The target is a nucleotidyltransferase domain-containing protein from the TACK group.

Target sequence: MSLEKIKEPYRSLIEKLLDLLLSKLGDKLVSVIVYGSVARGSARKDSDIDLLIIAESLPKSRMMRQKLFLSIEGNLEPLMNDLWDKGFYLDFSPIMLSPEEASKIRPIYLDMVEDSIILYDKNGFFKSRLNGVT

Starting nanobody, numbered sequentially rather than by an antibody scheme: DVQLQESGGGLVQAGGSLRLSCAASGSLFDFFRVGWWRQAPGKEREFVARIKANGEIRLADSVKGRFTISIDSAENTLALQMNRLKPEDTAVYYCFAHDGGYYWGQGTQVTVSS

Here is the predicted structure of the unmutated complex.
Amino acid sequence: MSLEKIKEPYRSLIEKLLDLLLSKLGDKLVSVIVYGSVARGSARKDSDIDLLIIAESLPKSRMMRQKLFLSIEGNLEPLMNDLWDKGFYLDFSPIMLSPEEASKIRPIYLDMVEDSIILYDKNGFFKSRLNGVT
Amino acid sequence: DVQLQESGGGLVQAGGSLRLSCAASGSLFDFFRVGWWRQAPGKEREFVARIKANGEIRLADSVKGRFTISIDSAENTLALQMNRLKPEDTAVYYCFAHDGGYYWGQGTQVTVSS
Repeated sequence: MSLEKIKEPYRSLIEKLLDLLLSKLGDKLVSVIVYGSVARGSARKDSDIDLLIIAESLPKSRMMRQKLFLSIEGNLEPLMNDLWDKGFYLDFSPIMLSPEEASKIRPIYLDMVEDSIILYDKNGFFKSRLNGVT
Repeated sequence: DVQLQESGGGLVQAGGSLRLSCAASGSLFDFFRVGWWRQAPGKEREFVARIKANGEIRLADSVKGRFTISIDSAENTLALQMNRLKPEDTAVYYCFAHDGGYYWGQGTQVTVSS
């Protein structure tokens, strides 16, 4: 479990999001990865929390994927409001892919080889994809 | 793929107002969120405001009560109404849209003179 590599206040927020993703998506959830400045430990107060979420049976529509994530994120609103009041102008920046979409080599994976933190990875799905990039 | 173009920048005296607009080549409602960042000379880029697809609005503390962000659905434009402008608001203002990645406009200069 690599969650301890993430600094507060991002760690607690991301832990709650992971719990909500598992609760909402269950066995359909395949992988959750943090990348970008939060994963590198170089986030500013106004940095995004960059996420890759791989799940089965995602809606094909971009708009429906947005609605799905926003419904999950909405449960974090009180905590996110508190962080905004403290000057952390953070938002989640999710990329949501099906396993089929994620099986192709994607340019974003090159940014994840050395600096990503894998929070959840059913059967090593994403880890084997990342090894194939090198 | 998505093109964003800011307009409405210019020179204004302190206490004045400006309205920035951002036109998009695709529907603004297709993005997870849209908003504004700014960068003053010699300073790092700084968050200003954003609005999510569900209508949730957030503004930086430095602009709260003075700036308003909105989407004009009929014109498919994102707006930033800037009131009670201060010299420290002087910056290039960038429109952004986010859906798995960022799309940025080219920026519009806002200069607030004392």

All structures and binding outcomes here come from computation, and none has been measured.

Problem: What does p.Phe32Leu/p.Arg50Tyr do to the starting design, our first reference?

Solution: The pair is predicted to diminish binding sharply. In the reference, CDR1's Phe32 rests against the target's Gln66, Phe69, Leu70 and Pro94, while CDR2's Arg50 forms a salt bridge with target Asp91. The variant gives up both ring and charge and cannot be placed reliably, so either loss could be responsible.

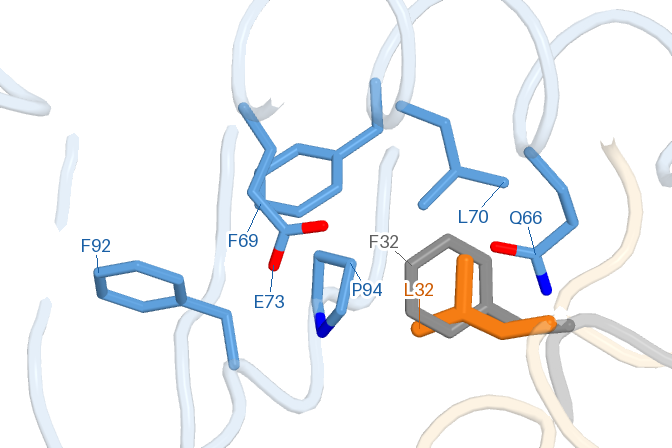
The p.Phe32Leu site, with the old side chain gray, the new one orange, and target residues including Gln66, Phe69, Leu70 and Pro94 blue. In every panel, a dashed line is a polar contact in that particular model; the discussion ignores those that don't recur across predictions.

Problem: How does p.Phe32Ala fare alone?

Solution: It comes out far behind in the prediction, with no dependable binding pose. Alanine's methyl group probably cannot fill the largely hydrophobic space that the ring occupies between the target's helix and Pro94.

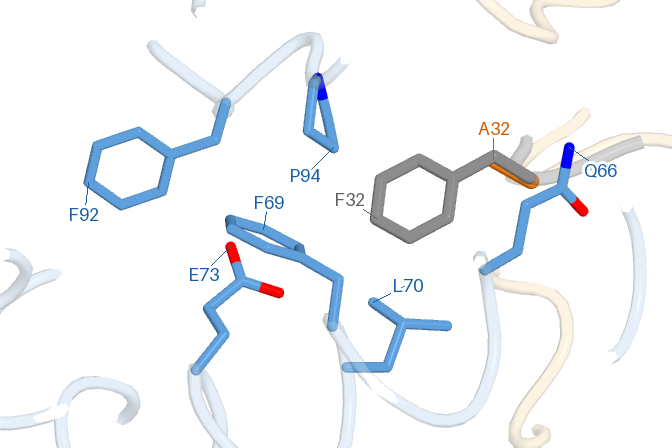
The p.Phe32Ala mutation beside target Gln66, Phe69, Leu70 and Pro94.

Problem: What follows from p.Arg33Tyr in CDR1?

Solution: This is expected to hurt badly. Arg33 forms salt bridges with the target's Asp48 and Asp91 and hydrogen bonds with its Ser93 and Phe92 backbone. Tyrosine can hydrogen-bond but lacks the positive charge, which may be why the complex becomes uncertain.

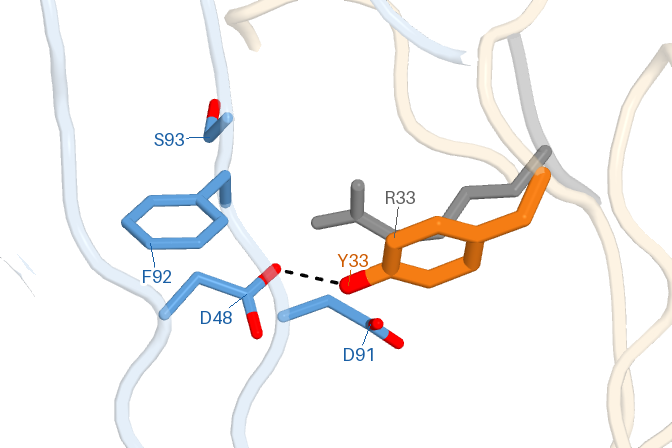
The p.Arg33Tyr mutation with target Asp48, Asp91, Phe92 and Ser93.

Problem: What is the effect of p.Phe29Glu, also in CDR1?

Solution: The mutation is predicted to boost binding and joins the reference. Neither side chain keeps steady contact with the target, and the nanobody's Asp61 even stops packing against target Tyr89. The contacts do not explain the gain.

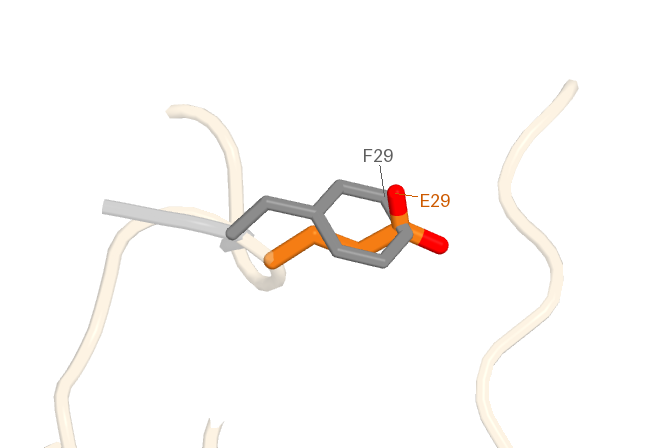
The p.Phe29Glu mutation, with no target residue near enough to draw.

Problem: How does p.Arg33Asp/p.Asp99Glu compare with this reference?

Solution: It falls far behind in the prediction, without a trustworthy pose. Aspartate replaces Arg33's positive charge with one that should repel the target's Asp48 and Asp91. In CDR3, Asp99 pairs with target Arg62 and hydrogen-bonds to target Gln66; glutamate keeps that charge on a longer arm. The charge reversal is the likelier cause, though this step cannot separate them.

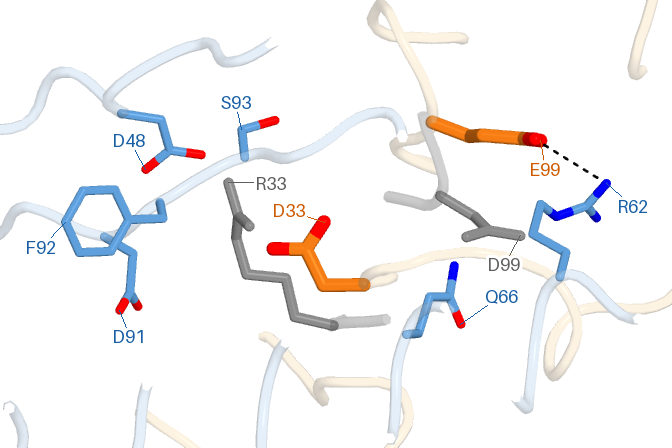
The p.Arg33Asp/p.Asp99Glu mutations with target Asp48, Arg62, Gln66 and Asp91.

Problem: What happens with p.Asp30Tyr/p.Gly100Asn?

Solution: Together they are expected to help, and both enter the reference. In CDR1, Tyr30 keeps aspartate's packing on target Met63 and backbone hydrogen bond to Gln66, but loses the one to Arg62. In CDR3, Gly100 only grazes target Ile95, whereas Asn100 lies against it and hydrogen-bonds to the target's Met96 backbone.

Elsewhere, the nanobody's Asp61, His98 and Tyr102 gain contacts with target Tyr89, Pro94 and Ser93 respectively, while its Lys52 loses a salt bridge to target Asp91. A closer CDR3 fit may contribute, but neither mutation can take sole credit.

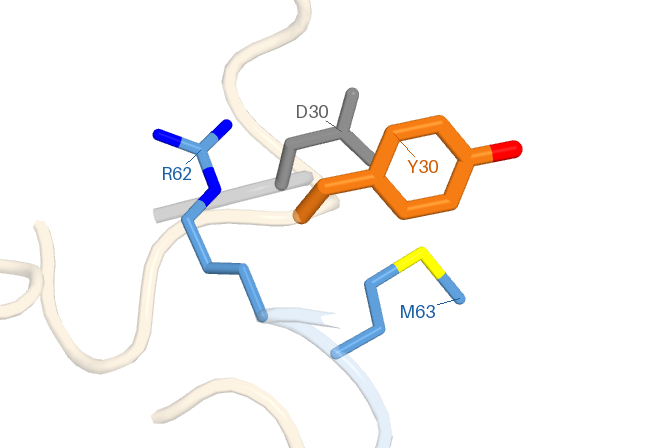
The p.Asp30Tyr site beside target Arg62 and Met63.

Problem: Where does p.Arg33Phe/p.Arg50Asn leave the design?

Solution: Predicted binding drops steeply, and no convincing pose emerges. Both arginines form salt bridges with target Asp91, and Arg33 also reaches target Asp48. Neutral replacements presumably leave this acidic patch without its main partners.

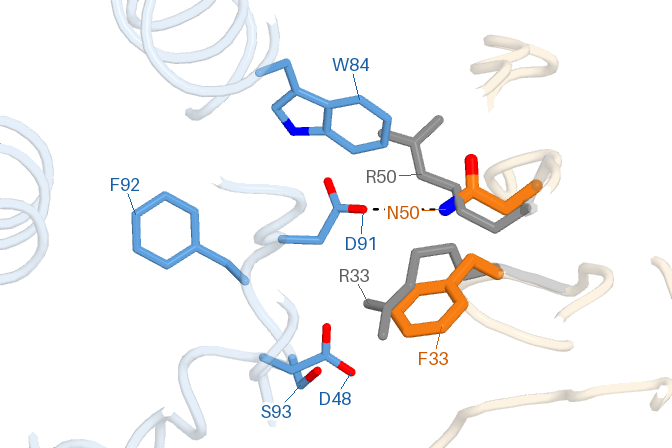
The p.Arg33Phe/p.Arg50Asn mutations with target Asp48, Trp84, Asp91, Phe92 and Ser93.

Problem: What does p.His98Trp do in CDR3?

Solution: It is predicted to boost binding greatly and becomes part of the reference. Histidine lies against the target's Ser93 and Pro94, and tryptophan extends that coverage to Ile95. The broader, more hydrophobic ring probably suits this stretch of strand. The gain comes although the nanobody's Asn100 and Tyr102 lose their hydrogen bonds to target Met96 and Ser93, and its Asp61 again stops packing on target Tyr89.

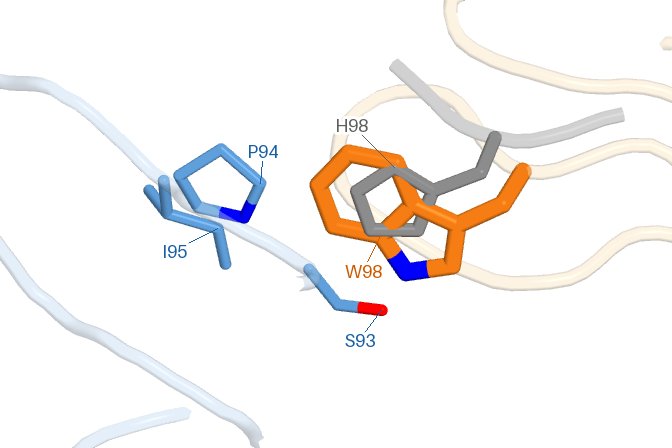
The p.His98Trp mutation beside target Ser93, Pro94 and Ile95.

Problem: How does p.Lys52Glu/p.Asp99Trp perform?

Solution: The combination is expected to hurt severely. In the reference, CDR2's Lys52 pairs with target Glu73, and Asp99 engages target Arg62 and Gln66. Glutamate would set like charges together, while tryptophan adds bulk and removes a salt bridge. Either could explain why the variant finds no reliable pose.

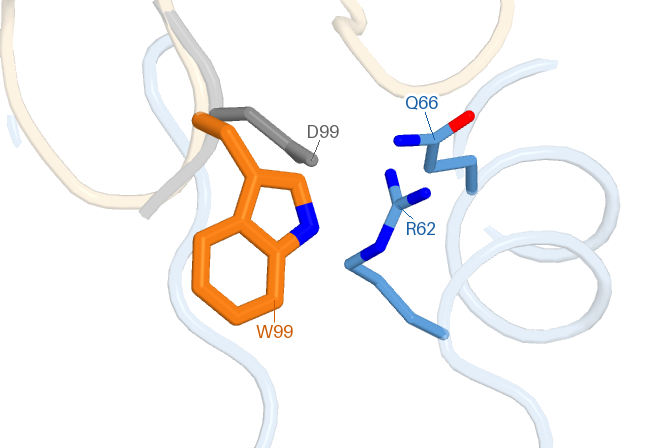
The p.Asp99Trp site near target Arg62 and Gln66, with the variant laid onto the earlier design's pose.

Problem: What about p.Arg33Glu by itself?

Solution: This mutation is predicted to diminish binding drastically, leaving the pose unresolved. Glutamate would face the target's acidic Asp48 and Asp91. With aromatic and acidic replacements alike faring poorly, arginine's charge and hydrogen bonding appear central.

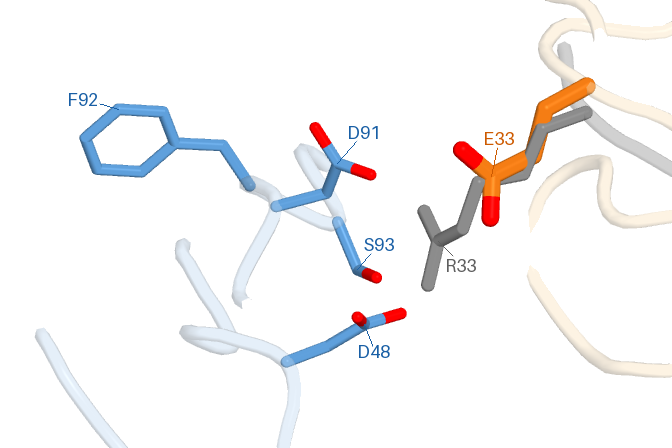
The p.Arg33Glu mutation with target Asp48, Asp91, Phe92 and Ser93.

Problem: What does p.Tyr30Ser change?

Solution: Predicted binding holds about level, and the reference keeps tyrosine. Both residues now touch target Met63 and hydrogen-bond through their backbone to target Arg62 and Gln66. Backbone bonds need no particular side chain, which likely explains the tolerance.

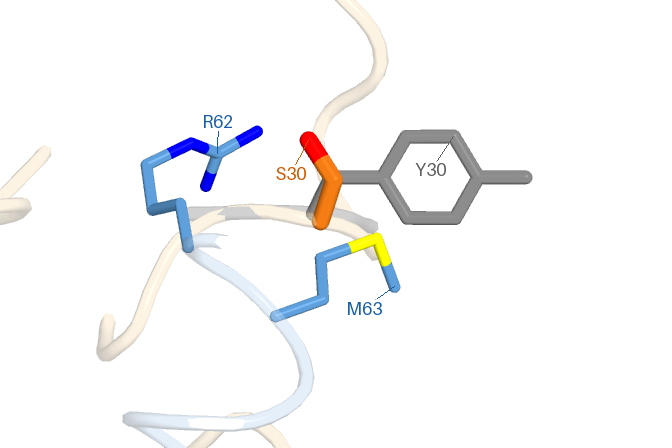
The p.Tyr30Ser mutation beside target Arg62 and Met63.

Problem: How does p.Phe32Tyr fare?

Solution: It roughly ties in the prediction, so Phe32 stays. Tyrosine still meets the target's Gln66, Leu70 and Pro94, though no longer Phe69. Set against the alanine result, this suggests that the ring matters and an added hydroxyl is tolerated.

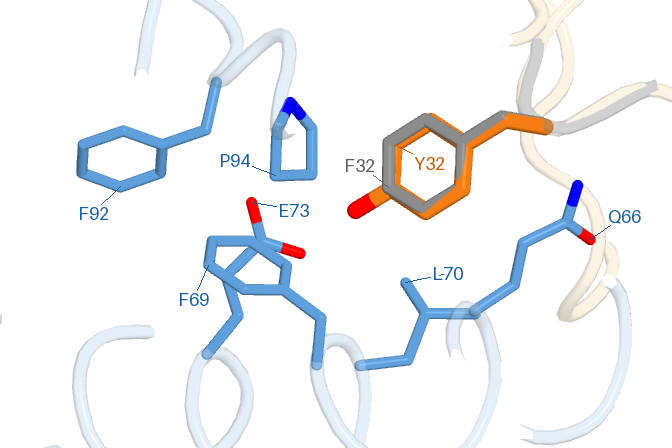
The p.Phe32Tyr mutation with target Gln66, Phe69, Leu70 and Pro94.

Problem: What comes of p.Glu56Asp in CDR2?

Solution: Little change is expected, and the reference stands. Glu56 sits near the like charge of target Glu77, while the shorter aspartate has no lasting target contact. Any repulsion relieved seems minor.

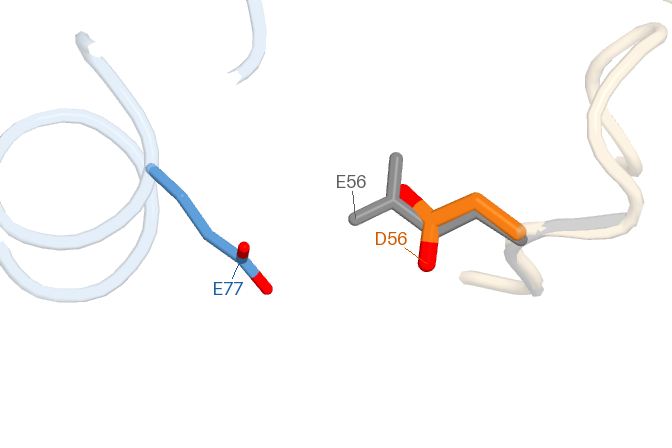
The p.Glu56Asp mutation with target Glu77.

Problem: What is the effect of p.Asn54Tyr, also in CDR2?

Solution: It comes out about even in the prediction and is not adopted. Asparagine touches target Leu70, and tyrosine also reaches target Lys67. Extra contact with a flexible lysine may be worth little.

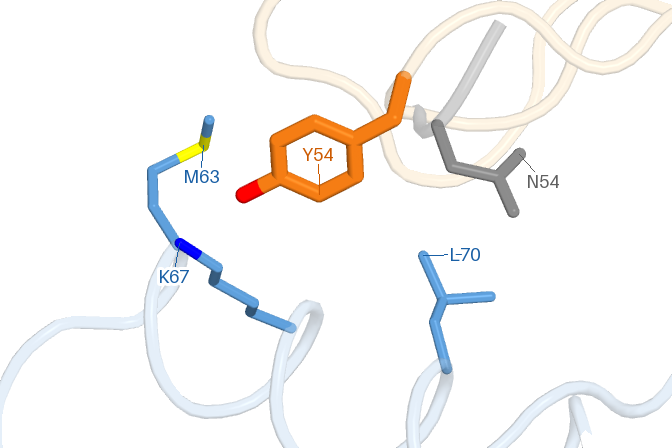
The p.Asn54Tyr mutation near target Met63, Lys67 and Leu70.

Problem: What happens when p.Tyr30Asp restores the original residue?

Solution: Predicted binding is essentially unchanged, and Tyr30 remains. Aspartate preserves the backbone bonds to target Arg62 and Gln66 and the packing on Met63. This hints that Asn100 drove the earlier paired gain, although Trp98 has since changed the background.

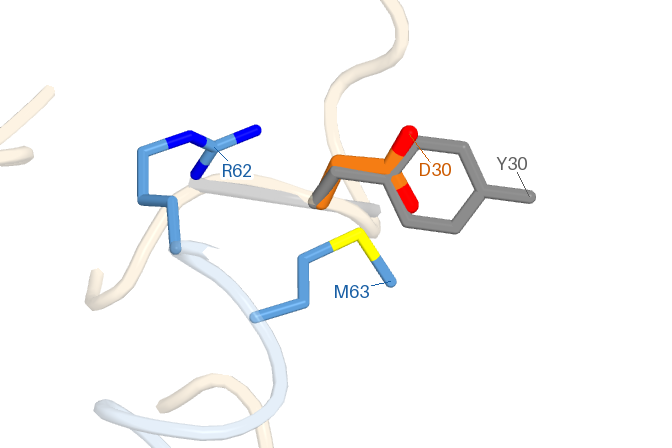
The p.Tyr30Asp mutation beside target Arg62 and Met63.

The best design carries p.Phe29Glu/p.Asp30Tyr/p.His98Trp/p.Gly100Asn and comes out far ahead of the start, with a confidently predicted interface.

Final nanobody: DVQLQESGGGLVQAGGSLRLSCAASGSLEYFFRVGWWRQAPGKEREFVARIKANGEIRLADSVKGRFTISIDSAENTLALQMNRLKPEDTAVYYCFAWDNGYYWGQGTQVTVSS

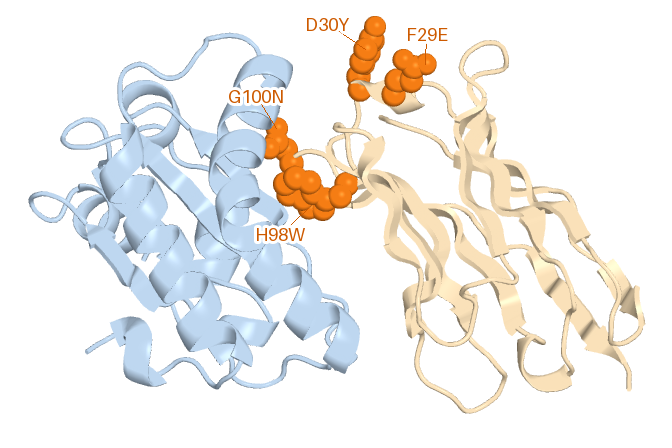
The final complex, with the target pale blue, the nanobody pale orange and the side chains that differ from the start as orange spheres.

For this target, the predictions favor arginine at nanobody position 33, facing target Asp48 and Asp91, and phenylalanine or tyrosine at 32, against the target's helix and Pro94. Tryptophan at 98, covering target Ser93 to Ile95, gives the largest predicted gain. The nanobody's Glu29 and Asn100 are worth keeping, though the first is unexplained and the second is never tested alone.

The predictions also support retaining the nanobody's Arg50, Lys52 and Asp99 opposite target Asp91, Glu73 and Arg62, although these change only in paired mutations. Nanobody positions 30, 54 and 56 tolerate the substitutions tried. The changes to avoid are shrinking position 32 and removing or reversing the positive charge that faces the target's aspartates.